# Designing a minibinder against the CsgBAC operon transcriptional regulatory protein

Target, the CsgBAC operon transcriptional regulatory protein from Roseovarius (possibly one domain of it): MLPDPEPSEANDIANACQSKPSKLKAHNAAVIAKLTAREFQIMDFIAKGERNKTIARLLGLSEHTIKLHVHNIFGKIGVDNRTSAARWYLSKNAQLEIE

Starting minibinder: SSLEELQRFEKLAERVYEIAKTKGKEEGRKAALELAKELGKAGTKAARDALDTLLNIAEEAGIDPEEVREVYRNA

Structure prediction before any mutation:
């Protein structure tokens, strides 16, 4: 059973046995396929708590360009803030790494 | 390397935005279409990844991203 909170918790959670980890994993895999290599690098930094200014410096790009990437990433993964993006990224790594 | 190629294309896309801001939308549009052509001719994964950056920049600058996509596809 996946112990993480899941997006469907606002609906009814299945009994104590679990949510559907394989359905979440399939969804995350489809979203992951849309991300570019650069977007993965940026998500890794976001999950580590780096700010856009720092990410821009490390990648040799402008902060404006990083903001555009972050905006596009949020749209692709379906979140509207940085904390949710970091949680999504860390959650998908835990699920995908088990495989 | 493909990472170096991606960074080079991304820096070119940043110059497109700078041109649009300093010389106007039409000059930015011309620069965006020229870069889209270069990306399409390269045909690499780095070029396709950089296209994503170029499309975001074009939309921010008020340049039609579908025109950029068409030029990329036809190059």
């Amino acid at each position: 059973m996946l112990p993480d909170p899941e997006p469907s918790e606002a609906n009814d959670i299945a009994n104590a046995c679990q949510s559907k980890p394989s359905k979440l994993k399939a969804h995350n895999a489809a979203v992951i396929a849309k991300l570019t290599a650069r977007e993965f690098q940026i998500m890794d930094f976001i999950a580590k708590g780096e700010r856009n200014k720092t990410i821009a410096r490390l990648l040799g790009l402008s902060e404006h360009t990083i903001k555009l990437h972050v905006h596009n990433i949020f749209g692709k993964i379906g979140v509207d803030n940085r904390t949710s993006a970091a949680r999504w990224y860390l959650s998908k790594n835990a699920q995908l790494e088990i495989e | 390397s493909s990472l170096e190629e991606l960074q080079r294309f991304e820096k070119l896309a940043e110059r497109v935005y700078e041109i649009a801001k300093t010389k106007g939308k039409e000059e930015g549009r011309k620069a965006a279409l020229e870069l889209a052509k270069e990306l399409g001719k390269a045909g690499t994964k780095a070029a396709r990844d950089a296209l994503d950056t170029l499309l975001n920049i074009a939309e921010e600058a008020g340049i039609d991203p579908e025109e950029v996509r068409e030029v990329y596809r036809n190059a």

All structures and effects on binding described here were computed, not measured.

## The binder's second and first helices

The first step, L39→M in the binder's second helix, left predicted binding essentially unchanged. Neither leucine nor methionine made steady contact with the target, and the starting sequence remained the best design so far.

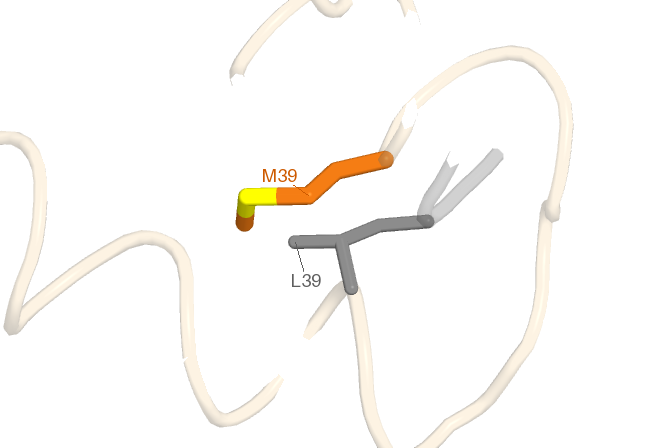
L39→M, with no target residue near enough to draw; close-ups show the old side chain in gray, the new in orange and target residues in blue. These views use one predicted model apiece and draw its polar contacts as dashes; some don't hold up in repeat predictions, and the text doesn't count them.

With E14→Q in the first helix, the modelled interaction got weaker. The glutamate had rested against target L61 and T65 and hydrogen-bonded to T65 and to S62, including its backbone. The neutral variant could not be placed reliably on the target, so its contacts were unknown, and E14 stayed.

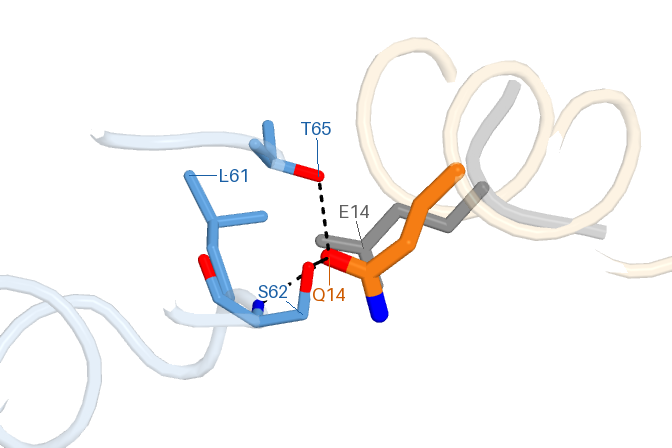
E14→Q beside target L61, S62 and T65.

Q7→N made no appreciable difference to predicted affinity. The shorter amide traded a hydrogen bond to the backbone of target L59 for one to target R38, while binder E10 lost its contact with target L61. The gain may have offset the losses, and the edit was not kept.

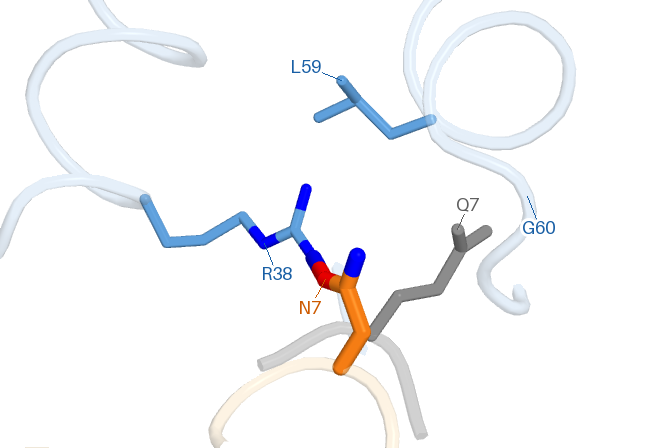
Q7→N with target R38, L59 and G60.

## Acidic side chains on the first and third helices

D52→E, in the binder's third helix, was predicted to stabilize the complex. Both residues formed a salt bridge with target K76 and lay near the like charge of target E39, so the contacts alone did not explain the gain. The extra methylene may have allowed a better bridge geometry. This variant became the best design so far.

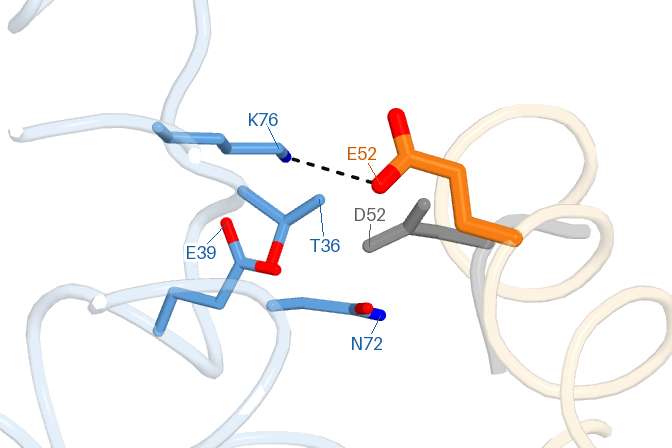
D52→E among target T36, E39, N72 and K76.

Predicted binding was reduced by E10→D. In the binder's first helix, E10 had lain against target R38 and L61 and formed a salt bridge with R38. The variant had no dependable modelled position and was dropped. Aspartate preserves the charge, which suggested that reach mattered too.

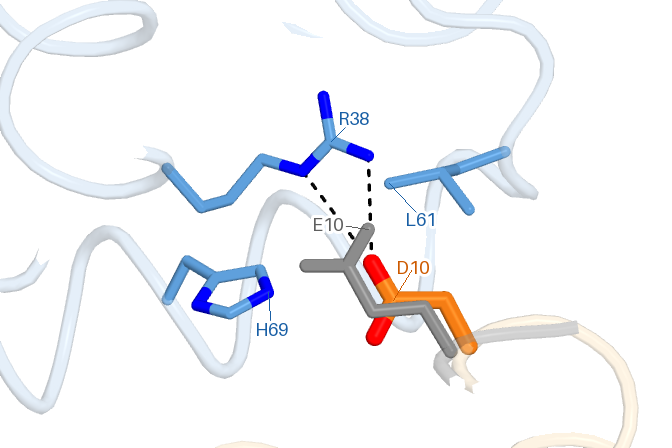
E10→D near target R38, L61 and H69.

Shortening another glutamate, E14→D, lowered predicted affinity. Aspartate retained the hydrogen bonds to target S62 and T65 but no longer nestled against L61 and T65. That lost packing was the likely cost, and E14 was retained.

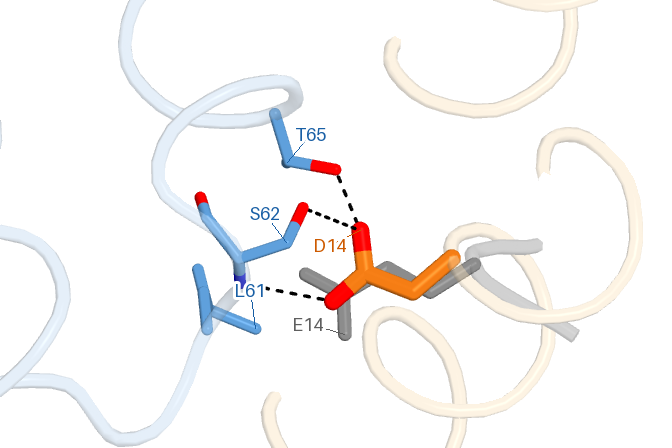
E14→D facing target L61, S62 and T65.

## The first helix, from target R38 to T65

L3→M, near the binder's N-terminus, was predicted to boost binding greatly. Leucine had only grazed target A37, whereas methionine brushed A37, R38 and Q41, although binder E10 lost its packing against R38. The longer, flexible chain may have fitted this surface better, but such light contacts only partly explained so large a gain. M3 joined E52 in the best design so far.

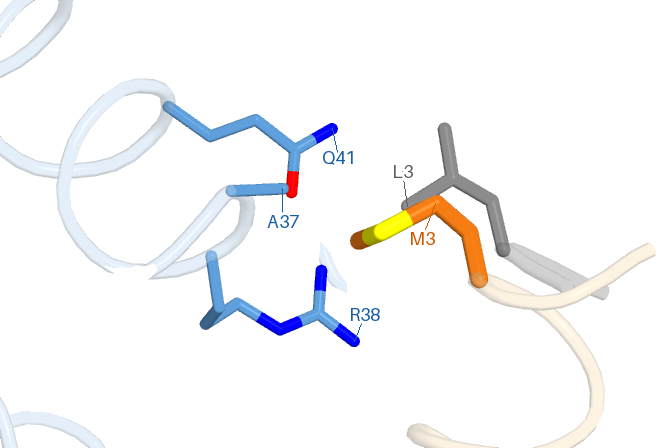
L3→M alongside target A37, R38 and Q41.

The modelled interaction got weaker with Q7→M. In the current design, glutamine hydrogen-bonded to the backbone of target L59 and G60, while methionine merely skimmed those residues and R38. Since asparagine had been tolerated, this position appeared to need a side chain that could hydrogen-bond. Q7 stayed.

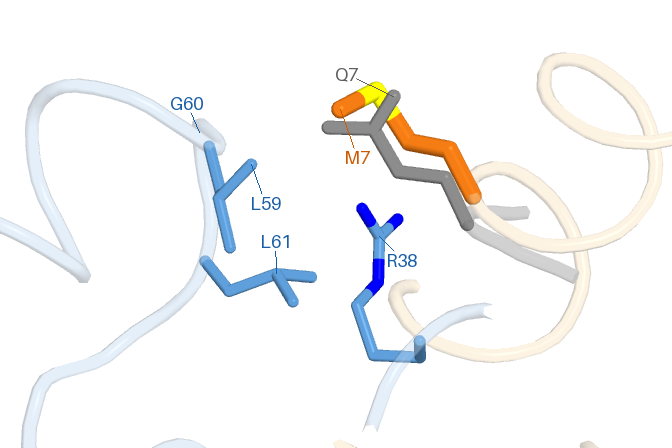
Q7→M with target R38, L59, G60 and L61.

E10→R sharply reduced predicted binding. By now the glutamate had a hydrogen bond to target H69, besides its salt bridge with R38 and its contact with L61. The variant's placement was uncertain, but arginine would presumably have replaced attraction to R38 with repulsion. It was discarded.

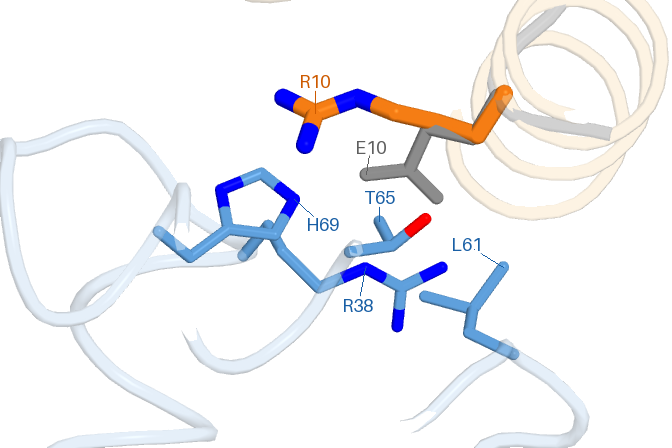
E10→R laid onto the earlier design's pose, near target R38, L61, T65 and H69.

E14→Q, now made in the design carrying M3 and E52, left predicted affinity about the same. Glutamine reproduced the packing against target L61, S62 and T65 and the hydrogen bonds to the latter two. A negative charge thus seemed dispensable here, though the earlier result showed that this tolerance depended on the rest of the binder. E14 remained.

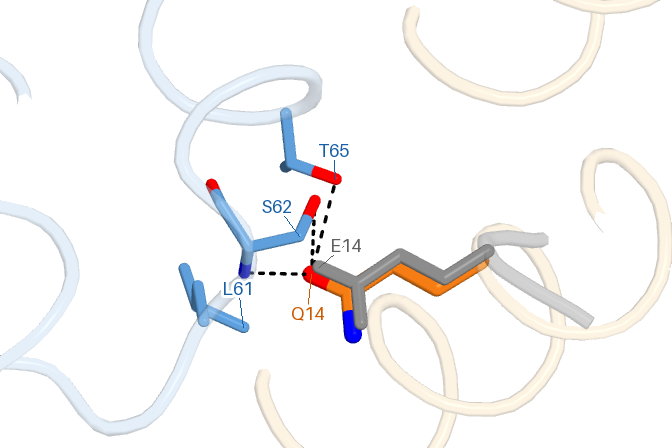
E14→Q next to target L61, S62 and T65.

Reversing the charge with E14→K was predicted to destabilize the complex severely. No trustworthy arrangement of the two proteins emerged. Unlike glutamate, glutamine or aspartate, lysine cannot accept hydrogen bonds with its side chain, which probably made it a poor partner for target S62 and T65. The edit was dropped.

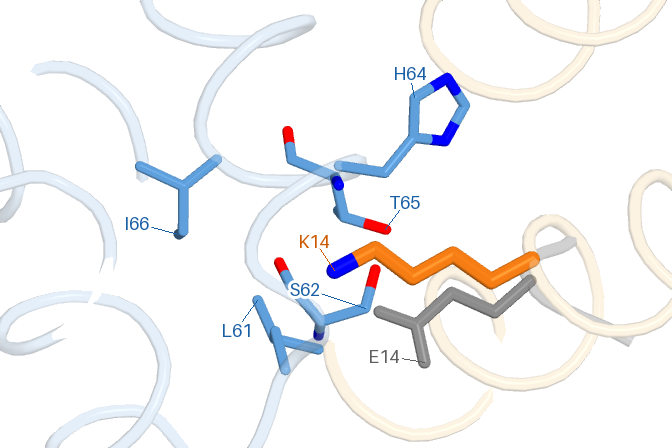
E14→K laid onto the earlier design's pose, with target L61, S62, H64, T65 and I66.

## Around target L68, A37 and H64

Predicted affinity decreased with N56→P in the binder's third helix. Asparagine had sat against target L68 and hydrogen-bonded to N72, whereas proline kept only a faint contact with L68. Elsewhere, binder E60 gained contact with target H64, and binder E10 lost its hydrogen bond to target H69. Proline lacks a backbone NH and may also have distorted the helix, so N56 was kept.

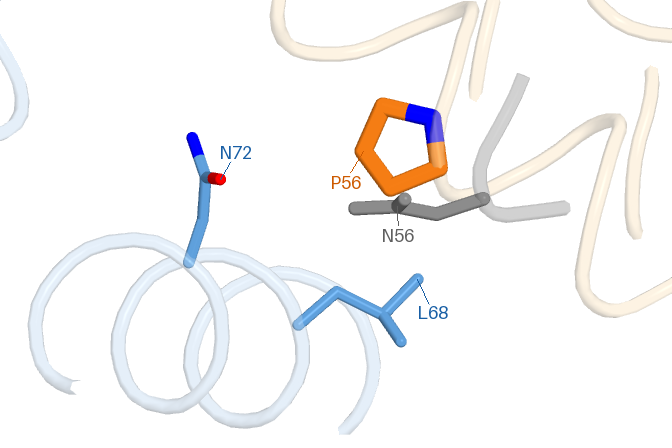
N56→P opposite target L68 and N72.

M3→R made the modelled interaction much weaker. Methionine's light contacts with target A37, R38 and Q41 disappeared, and arginine found no steady partner, possibly because R38 repelled it. Binder N56 also lost its hydrogen bond to target N72, while binder E60 gained contact with target H64. Methionine was carried forward.

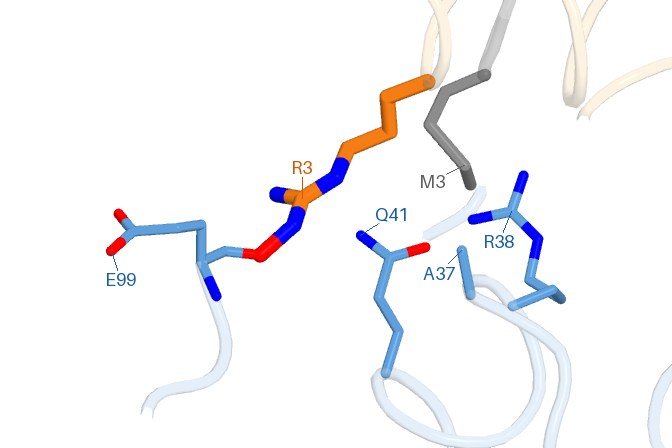
M3→R with target A37, R38, Q41 and E99.

Y17→Q, farther along the binder's first helix, had little effect on predicted binding. Tyrosine had leaned against target H64, which glutamine only just reached. The aromatic contact apparently contributed little, but with no gain from replacing it, Y17 stayed.

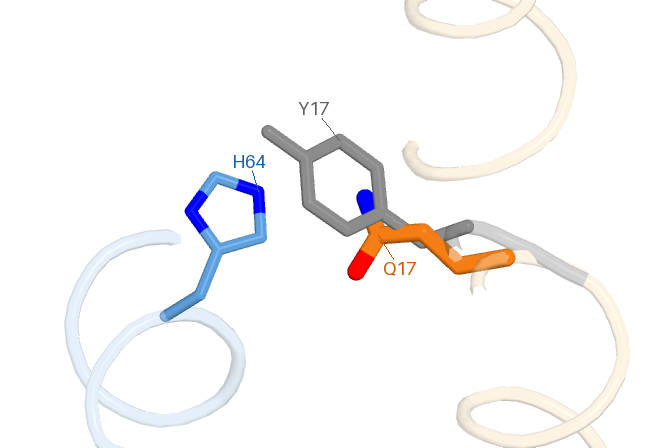
Y17→Q beside target H64.

## The fourth helix and the surface from target L61 to H69

R73→Y, in the binder's fourth helix, was predicted to diminish binding. Neither residue touched the target consistently, so the contacts offered no explanation. The edit was not kept.

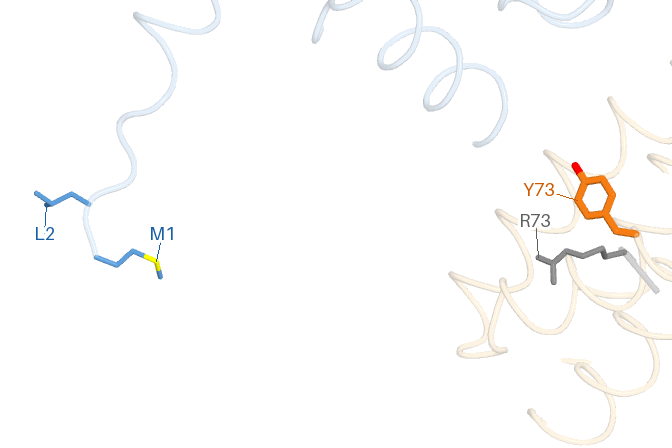
R73→Y with target M1 and L2.

When E14→D was made in the design carrying both M3 and E52, predicted affinity decreased steeply. As before, the hydrogen bonds to target S62 and T65 survived, but the packing against L61 and T65 did not. Glutamine had preserved both in this same design, which pointed to side-chain length as the missing feature. E14 again stayed.

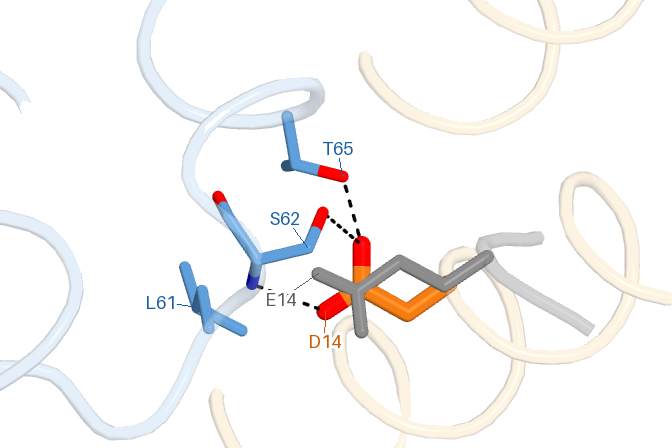
E14→D close to target L61, S62 and T65.

Predicted binding was greatly improved by T53→I in the binder's third helix. Threonine had hydrogen-bonded to target H69 in the starting design, but by this step it only lightly touched T65, L68 and H69. Isoleucine settled against L68 and H69. Replacing the hydroxyl with an ethyl group probably buried more nonpolar surface against the leucine and the histidine ring. This became the best design so far.

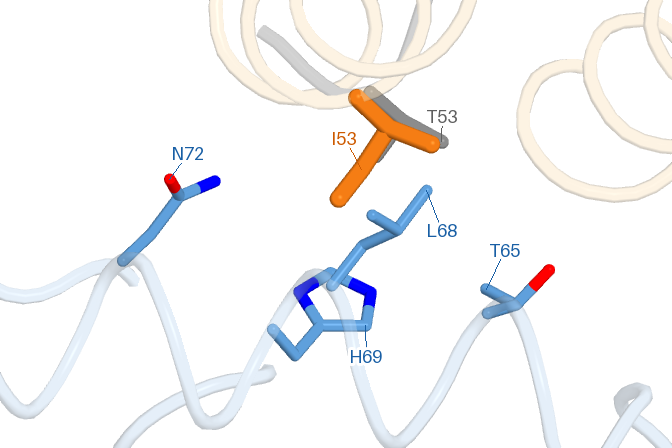
T53→I among target T65, L68, H69 and N72.

With I53 in place, E14→K was again predicted to destabilize the complex strongly. Glutamate had still held its contacts with target L61, S62 and T65, while the lysine variant could not be positioned with any certainty. The added packing on the third helix evidently did not compensate, and the edit was discarded.

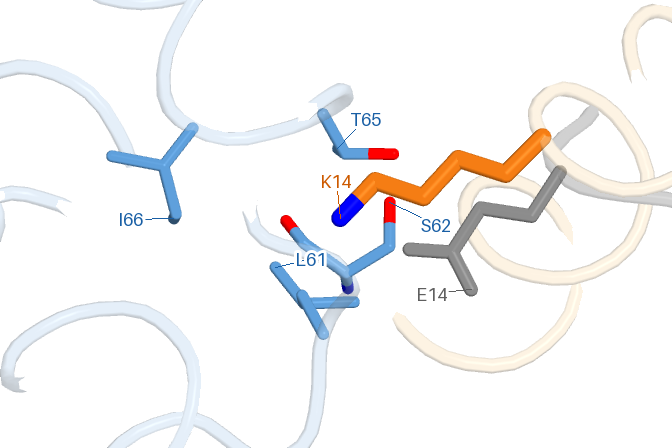
E14→K laid onto the earlier design's pose, beside target L61, S62, T65 and I66.

## The final interface

The best design overall carried L3→M, D52→E and T53→I. Its predicted binding was far stronger than that of the starting design, and its interface was modelled with confidence.

Final sequence: SSMEELQRFEKLAERVYEIAKTKGKEEGRKAALELAKELGKAGTKAARDALEILLNIAEEAGIDPEEVREVYRNA

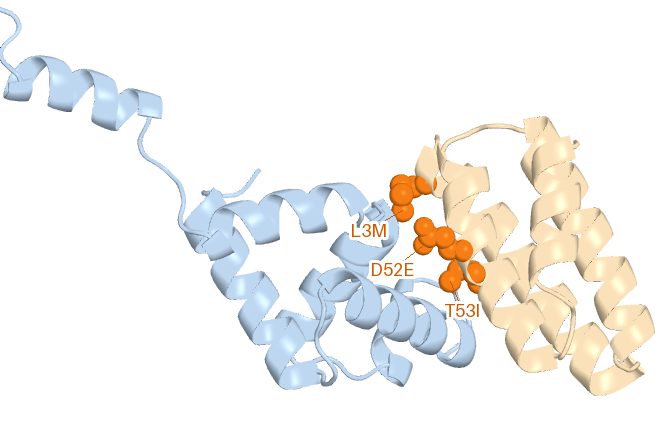
The final complex, with the target in pale blue, the binder in pale orange and side chains that differ from the start as orange spheres.

On the binder's first helix, the predictions favored methionine at position 3 against target R38, and a hydrogen-bonding amide at 7, where glutamine reached the backbone of target L59 and G60. Position 10 called for glutamate, bridging to target R38 and contacting L61 and H69. Position 14 needed both a hydrogen-bond acceptor for target S62 and T65 and enough length to reach L61. Glutamate was the dependable choice, with glutamine matching it in only one background. The ring at 17 appeared optional.

On the third helix, the predictions favored glutamate at 52 opposite target K76, hydrophobic isoleucine at 53 against target L68 and H69, and asparagine at 56 bonding to target N72. Binder D49, I57 and E60 contacted target T36, L68 and H64 respectively, but were never varied.

The predictions argued against the positive charges tried at binder positions 3, 10 and 14, the shorter aspartate at 10 or 14, methionine at 7, proline at 56 and, for unclear reasons, tyrosine at 73.